# Mutating a nanobody against a Collinsella UTRA domain-containing protein

The target is a UTRA domain-containing protein from Collinsella: MARRRGFTPRTECAVCEQIEADDELSDVSGFPAGSLLTHILRVRYADGKAVGTDESYYLAERVPGLTPEVVNRSVYAYLEGELGMRIVTSKRTITVEGVNDADKANLDLAGYNALAVVRGNAFDAEGIMVEYTETRQIPGFFSLYETAIRPTR

The starting nanobody, numbered sequentially like the target, is: QVQLQESGGGLVQAGGSLRLSCAASGRTSSIYQMGWFRQAPGTEREFVAAIYWSTEITYYADSVKGRFTISIDKAKNTVYLQMNSLKPEDTAVYYCAARAHSLTPSGYMYWGQGTQVTVSS

Co-folded model of the target and the binder:
Amino acid sequence: MARRRGFTPRTECAVCEQIEADDELSDVSGFPAGSLLTHILRVRYADGKAVGTDESYYLAERVPGLTPEVVNRSVYAYLEGELGMRIVTSKRTITVEGVNDADKANLDLAGYNALAVVRGNAFDAEGIMVEYTETRQIPGFFSLYETAIRPTR
Amino acid sequence: QVQLQESGGGLVQAGGSLRLSCAASGRTSSIYQMGWFRQAPGTEREFVAAIYWSTEITYYADSVKGRFTISIDKAKNTVYLQMNSLKPEDTAVYYCAARAHSLTPSGYMYWGQGTQVTVSS
């Protein structure tokens, strides 16, 4: 609030619908085919330019009540606060991939032909996968910071 | 499955206008985004415009911004592309495309057969 300078990011929920996982989504996400999922797609903006998408699938029976209003505030605040869910395992894969036709329809690519892609799964305390995500963004809006601590003997 | 049928292509003089239509049929309740791509001979297919079905949020390629308008008629399961101030560079086969939940997240799209737009100088 006090030190807001430069661009202001904005996220817009373009899709929030329940679907049934087909074989292709099952293969990519790890949800069994036939699973009832809530499909959420958010577009991230920086200074009015669409710079990334966040695509998420939630197991509907474990994560009820996802609406655009909930999604626009915070999905994880809803999971932990309203549903009492504990996310205990999160797995992520980071790749650089060429743009596809969907990216051309969703993003201001600014001449980039490749994107940073983060795919992830999250599991609750019972070991049930409750979330699959795919985040895609232009290279100027992706950074990975890590501090590695060498274990002592 | 989803089937897409384009109409409204044709020959028009530079500076003129055309309106393309694309009617969706089949499992249309699974569609969450529709759009238009185009391909001129010897080139790659390029994005033109897209619209999300429920929110009606729109996106345009820079080359058509201000000249083209995408819109939908949900009752008819139809997307439109109003093309104004046409240039010879807009000459292409225009393809309707749709994304449906059953093919996400692969980025796969259903495609129409295409409709020819020819802009004479």

Every structure and outcome here is a computed prediction, not a measurement.

## Y52G + H101L

With Y52G + H101L, the binder is predicted to bind far less tightly. In CDR2, Y52 lies against the target's A14, V15 and L41 and hydrogen-bonds to N106. In CDR3, H101 touches the target's I19 and hydrogen-bonds to E17 and H39. Neither replacement side chain can make such bonds, and the mutant has no reliable pose to show which loss matters more.

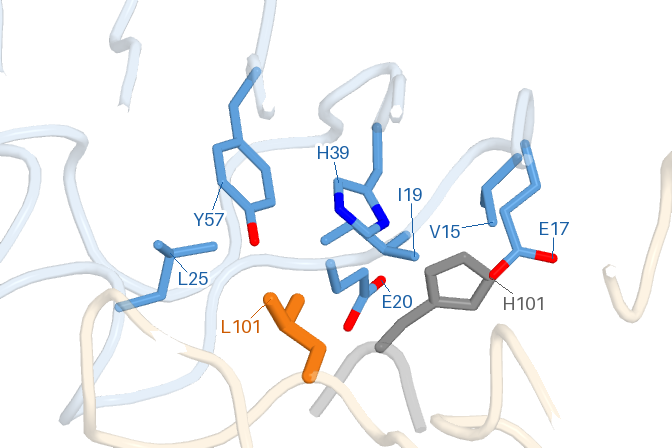
H101L near target E17, I19 and H39, with the old side chain gray, the new one orange and target residues blue. Each close-up shows one of several predicted models, with close polar atoms joined by dashes; some don't hold up in repeat predictions, and the text doesn't count them.

## H101R

Predicted affinity for H101R declines from the starting design. Arginine forms a salt bridge with the target's E17 and still touches I19 and H39, but the hydrogen bond to H39 disappears. That loss may outweigh the new charge pair.

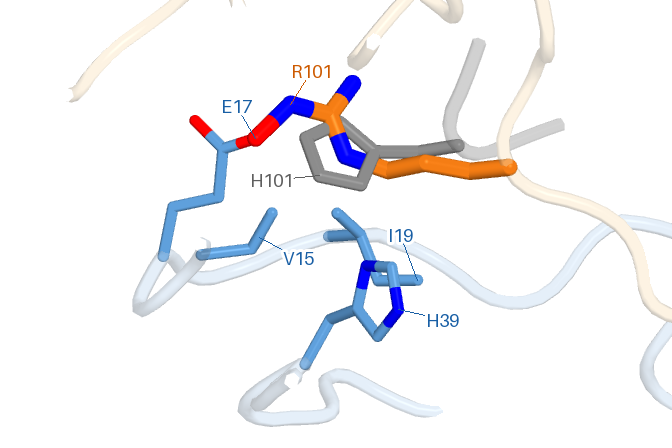
H101R beside target V15, E17, I19 and H39.

## R99K + S102K

Following R99K + S102K in CDR3, modelled binding drops sharply. K99 keeps arginine's contact with the target's A102, while K102 only grazes D22, E24 and L25, forming no salt bridge. The binder's H101 loses its bond to H39 and I57 leaves A14, suggesting a disturbance beyond the mutated sites.

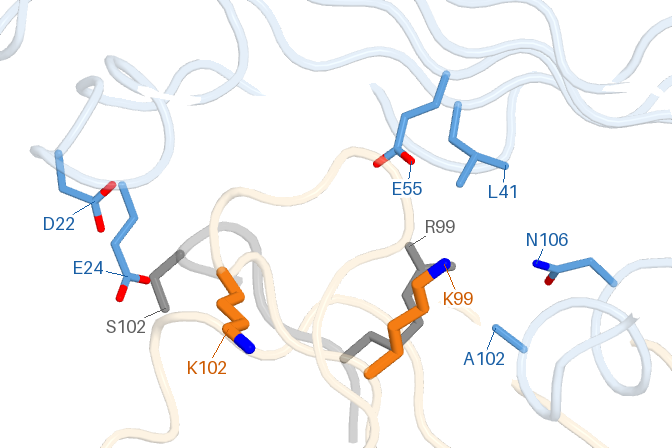
R99K + S102K with target D22, E24 and A102.

## Y32F

Set against the starting design, Y32F has superior predicted binding and becomes the best design so far. This CDR1 ring rests on the target's V15 and H39 before and after. The contacts don't explain the gain, though shedding a hydroxyl with no target partner may make the ring easier to bury.

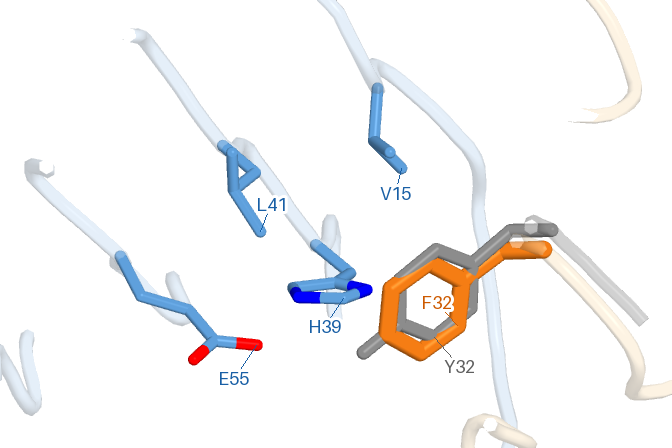
Y32F beside target V15 and H39.

## G107M

With G107M, the binder is expected to bind less tightly. This CDR3 glycine brushes the target's N100 and A102, whereas methionine finds no lasting contact. The loop may need glycine's small size or backbone flexibility.

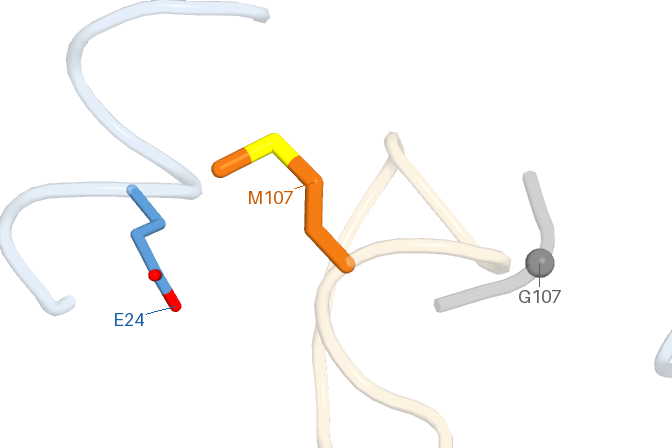
G107M with target E24, the old binder laid onto the new pose.

## F32T + H101I

Computed affinity for F32T + H101I falls far below the best design so far. Threonine reaches the target's H39 but not V15, and isoleucine keeps only I19, giving up histidine's hydrogen bonds. The binder's Y52 also loses V15, so both mutations may be thinning the contacts across the target's strands.

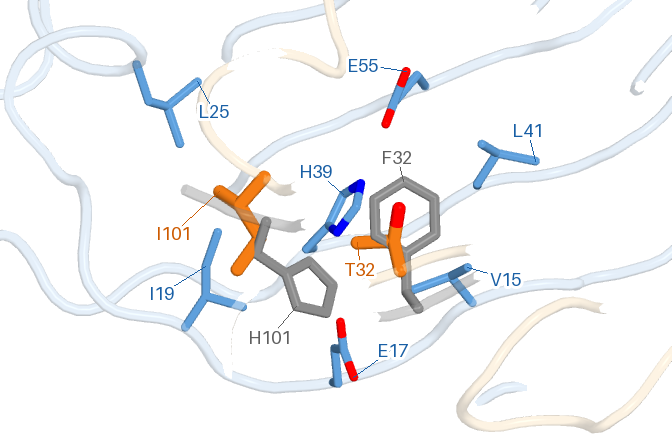
F32T + H101I with target V15, E17, I19 and H39.

## H101N + S102N

Following H101N + S102N, predicted binding is essentially unaltered, and the pair is not kept. N101 retains only the target's I19, while N102 settles against D22, which serine merely skims. Either this compensates, or histidine's hydrogen bonds are not essential.

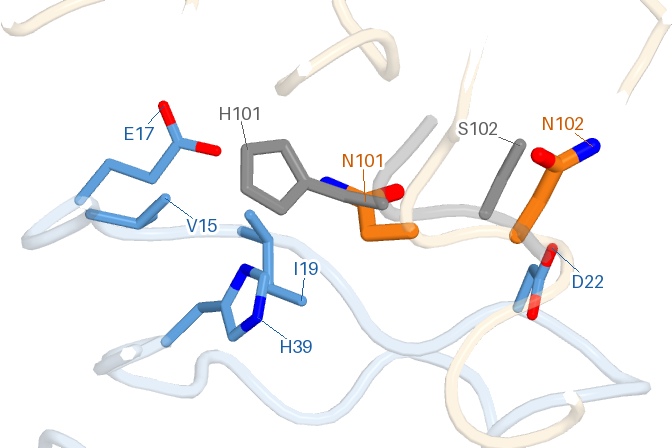
H101N + S102N near target E17, I19, D22 and H39.

## Y52T + T55N

Compared with the best design so far, Y52T + T55N is far inferior in modelled binding. In CDR2, N55 preserves threonine's hydrogen bond to the target's A14 backbone, though not its packing. T52 hardly reaches A14 and abandons V15, L41 and N106. The missing ring is the likelier cause, although it is not tested alone.

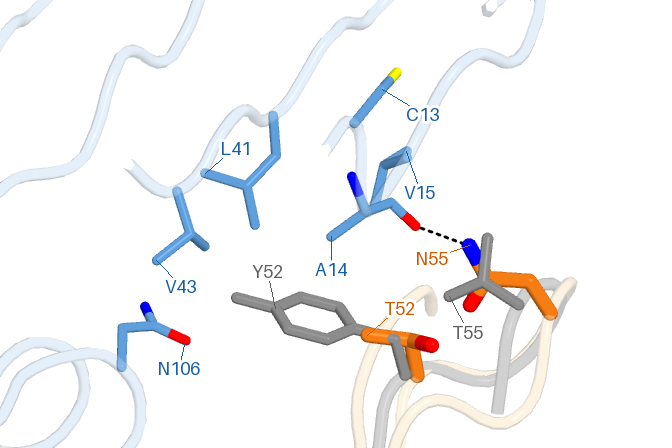
Y52T + T55N with target A14, V15, L41 and N106.

## H101R alongside F32

With H101R, now alongside F32, the binder is predicted to bind about as tightly as the best design so far, so histidine stays. Arginine again pairs with the target's E17, but this time also hydrogen-bonds to H39. That may explain why it fares better than before.

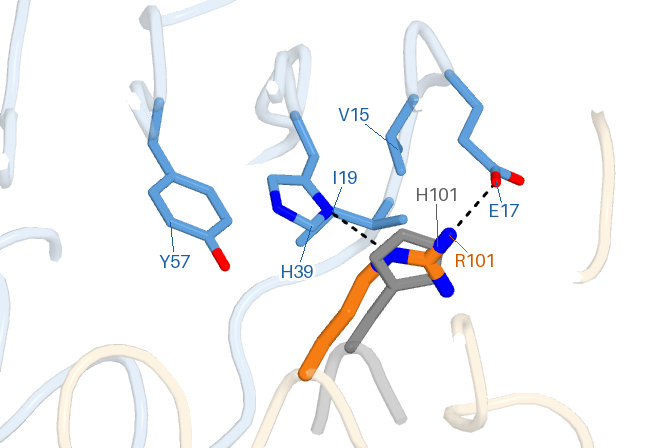
H101R with target E17, I19, H39 and Y57.

## Y52A + H101M

Predicted affinity for Y52A + H101M declines steeply, and no dependable pose emerges. Alanine is presumably too short to cover the target's A14, V15 and L41, and methionine cannot reproduce histidine's bonds to E17 and H39.

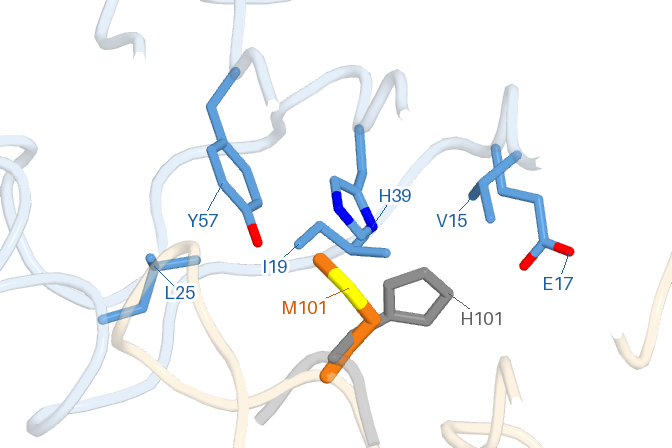
H101M near target E17, I19 and H39, the mutant laid onto the earlier design's pose.

## T104S + M109F

Following T104S + M109F in CDR3, computed binding is enhanced, and both mutations carry forward. T104 touches the target's E24 and V28; serine instead hydrogen-bonds to E55, which loses its salt bridge with the binder's R99. F109 extends methionine's contact with target D101 to A102.

The binder's S102 and H101 backbone also gain hydrogen bonds to target D22 and Y57, respectively. The loop seems to sit better, though neither mutation can claim sole credit.

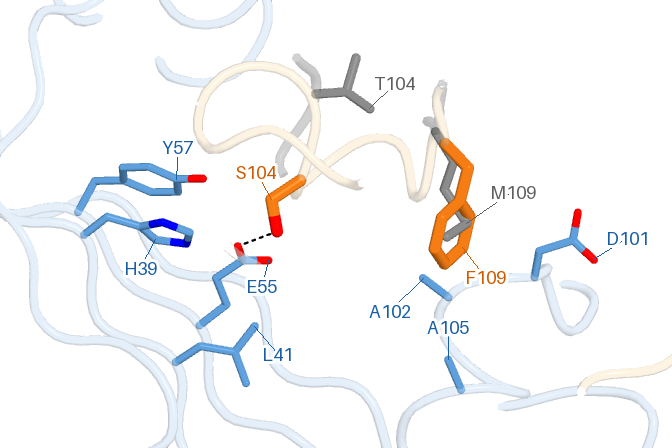
T104S + M109F with target E55, Y57, D101 and A102, the old binder laid onto the new pose.

## R27D + R99W

Against the new best design, R27D + R99W has far weaker predicted binding and no trustworthy pose. R27, in CDR1, has no consistent target contact, while R99 touches the target's A102. Tryptophan may crowd that spot, and the lost positive charges may matter against this acidic surface.

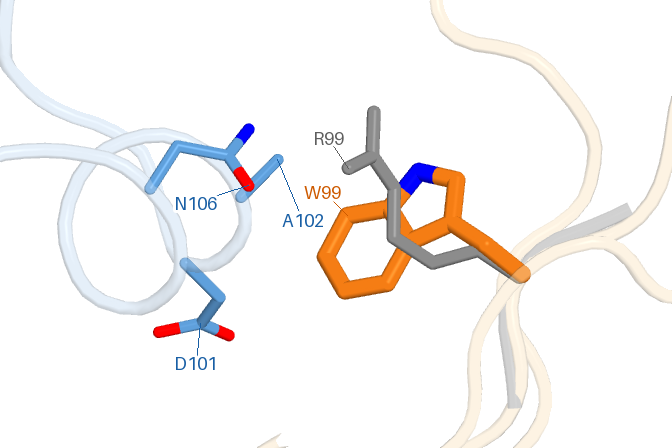
R99W near target D101, A102 and N106, the mutant laid onto the earlier design's pose.

## I57L

With I57L, the binder is expected to bind just as tightly, and isoleucine stays. Both side chains lie against the target's E12 and A14, so this CDR2 site seems indifferent to their branching.

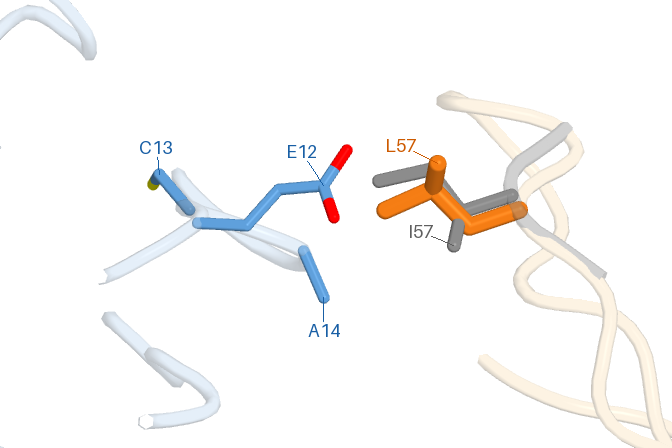
I57L beside target E12, C13 and A14.

## R27N + Y59W

Modelled affinity for R27N + Y59W is level with the best design so far, which stands. Position 27 remains away from the target. In CDR2, tryptophan keeps tyrosine's packing against target L107 and D108 but loses A105 and the hydrogen bonds to D108 and the L107 backbone. Those bonds appear dispensable.

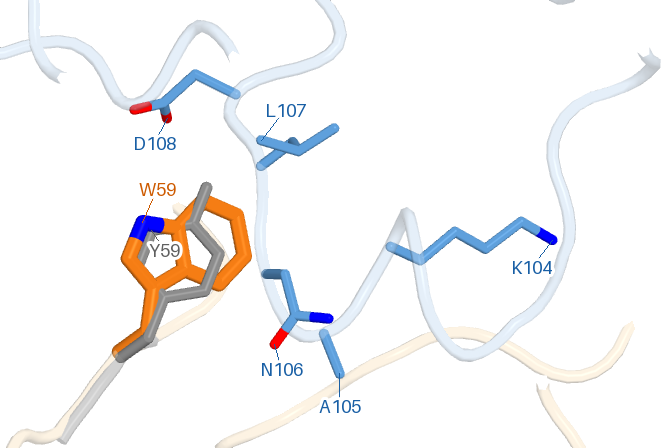
Y59W with target A105, L107 and D108.

## F32E + S106R

Following F32E + S106R, predicted binding is reduced. In CDR3, R106 trades serine's faint touch on target N100 for a salt bridge with E24. E32 keeps V15 and hydrogen-bonds to H39, but brings negative charge near the target's E55. That repulsion, plus the binder's H101 losing its bond to H39, may outweigh the gains.

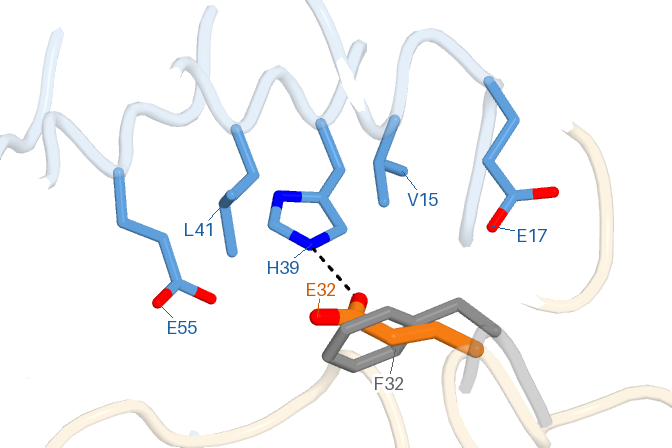
F32E near target V15, H39 and E55.

## Y59F + S102T

Set against the best design so far, Y59F + S102T is superior in computed binding, and both mutations are kept. Without its hydroxyl, ring 59 leaves the target's A105, L107 and D108 for V43, Y45 and N106, a more hydrophobic patch that plausibly suits phenylalanine. T102 keeps serine's hydrogen bond to D22 and adds packing against D22 and L25. Either change could drive the gain.

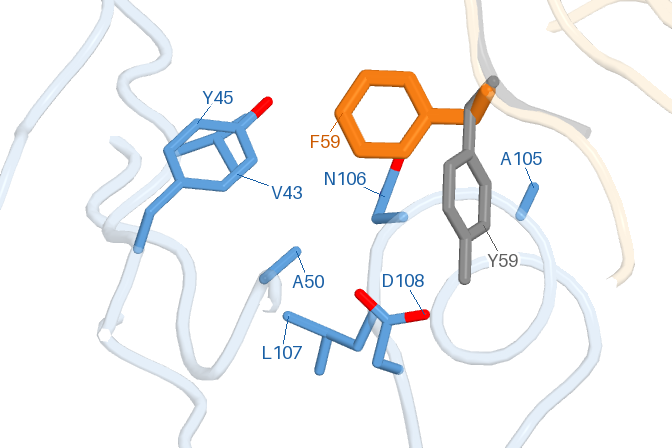
Y59F with target V43, Y45, N106 and D108.

## G107L

With G107L, the binder is predicted to bind much less tightly. Leucine makes fuller contact with the target's N100 than glycine does, and a few contacts appear elsewhere. However, the binder's S54 loses its hydrogen bond to target E17, F59 leaves Y45, and the H101 backbone lets go of Y57. As with methionine, added bulk may unsettle the loop.

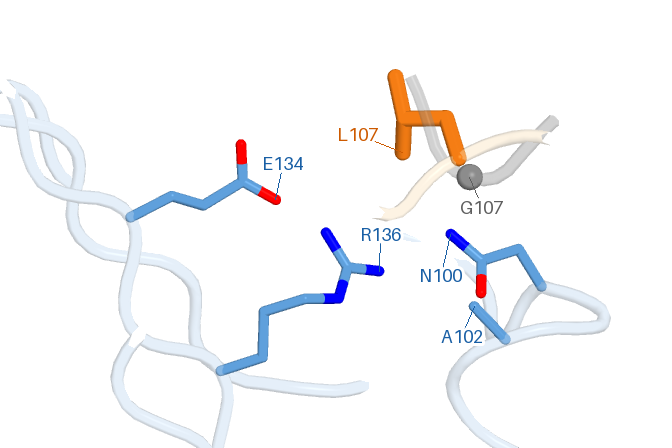
G107L near target N100, A102 and E134.

## What this target wants from a binder

The best design overall carries Y32F + Y59F + S102T + T104S + M109F. Its modelled interface is confident, and its predicted binding is far better than at the start.

Its sequence is: QVQLQESGGGLVQAGGSLRLSCAASGRTSSIFQMGWFRQAPGTEREFVAAIYWSTEITFYADSVKGRFTISIDKAKNTVYLQMNSLKPEDTAVYYCAARAHTLSPSGYFYWGQGTQVTVSS

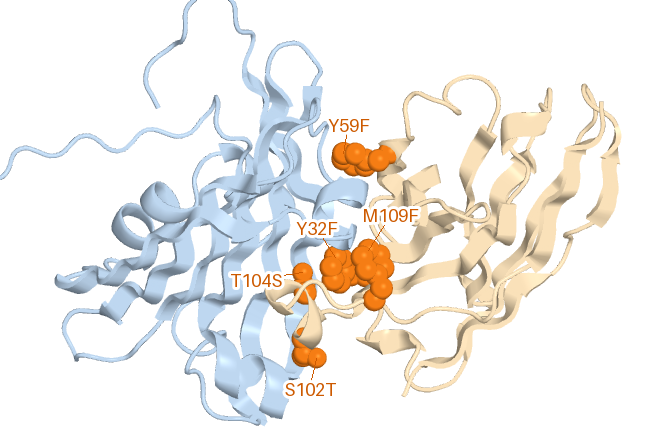
The whole final complex, target pale blue and binder pale orange, with side chains that differ from the start as orange spheres.

The predictions favor aromatic rings over the target's strands: binder F32 on V15 and H39, Y52 on A14, V15 and L41, and F59 on V43 and Y45. Position 57 accepts isoleucine or leucine. The target helix spanning D101 to N106 meets binder F109 and the untested framework residues Q33, F37, R45, F47 and W111.

In CDR3, they favor a polar residue at 101, facing target E17, I19 and H39, and small hydroxyl side chains at 102 and 104, bonding to D22 and E55. Glycine is preferred at 107.

They argue against bulk at 107 and, on evidence from paired mutations, against shrinking Y52, replacing R99, making 101 aliphatic or putting an acid at 32. Although the target is acidic here, no mutant that adds positive charge improves predicted binding.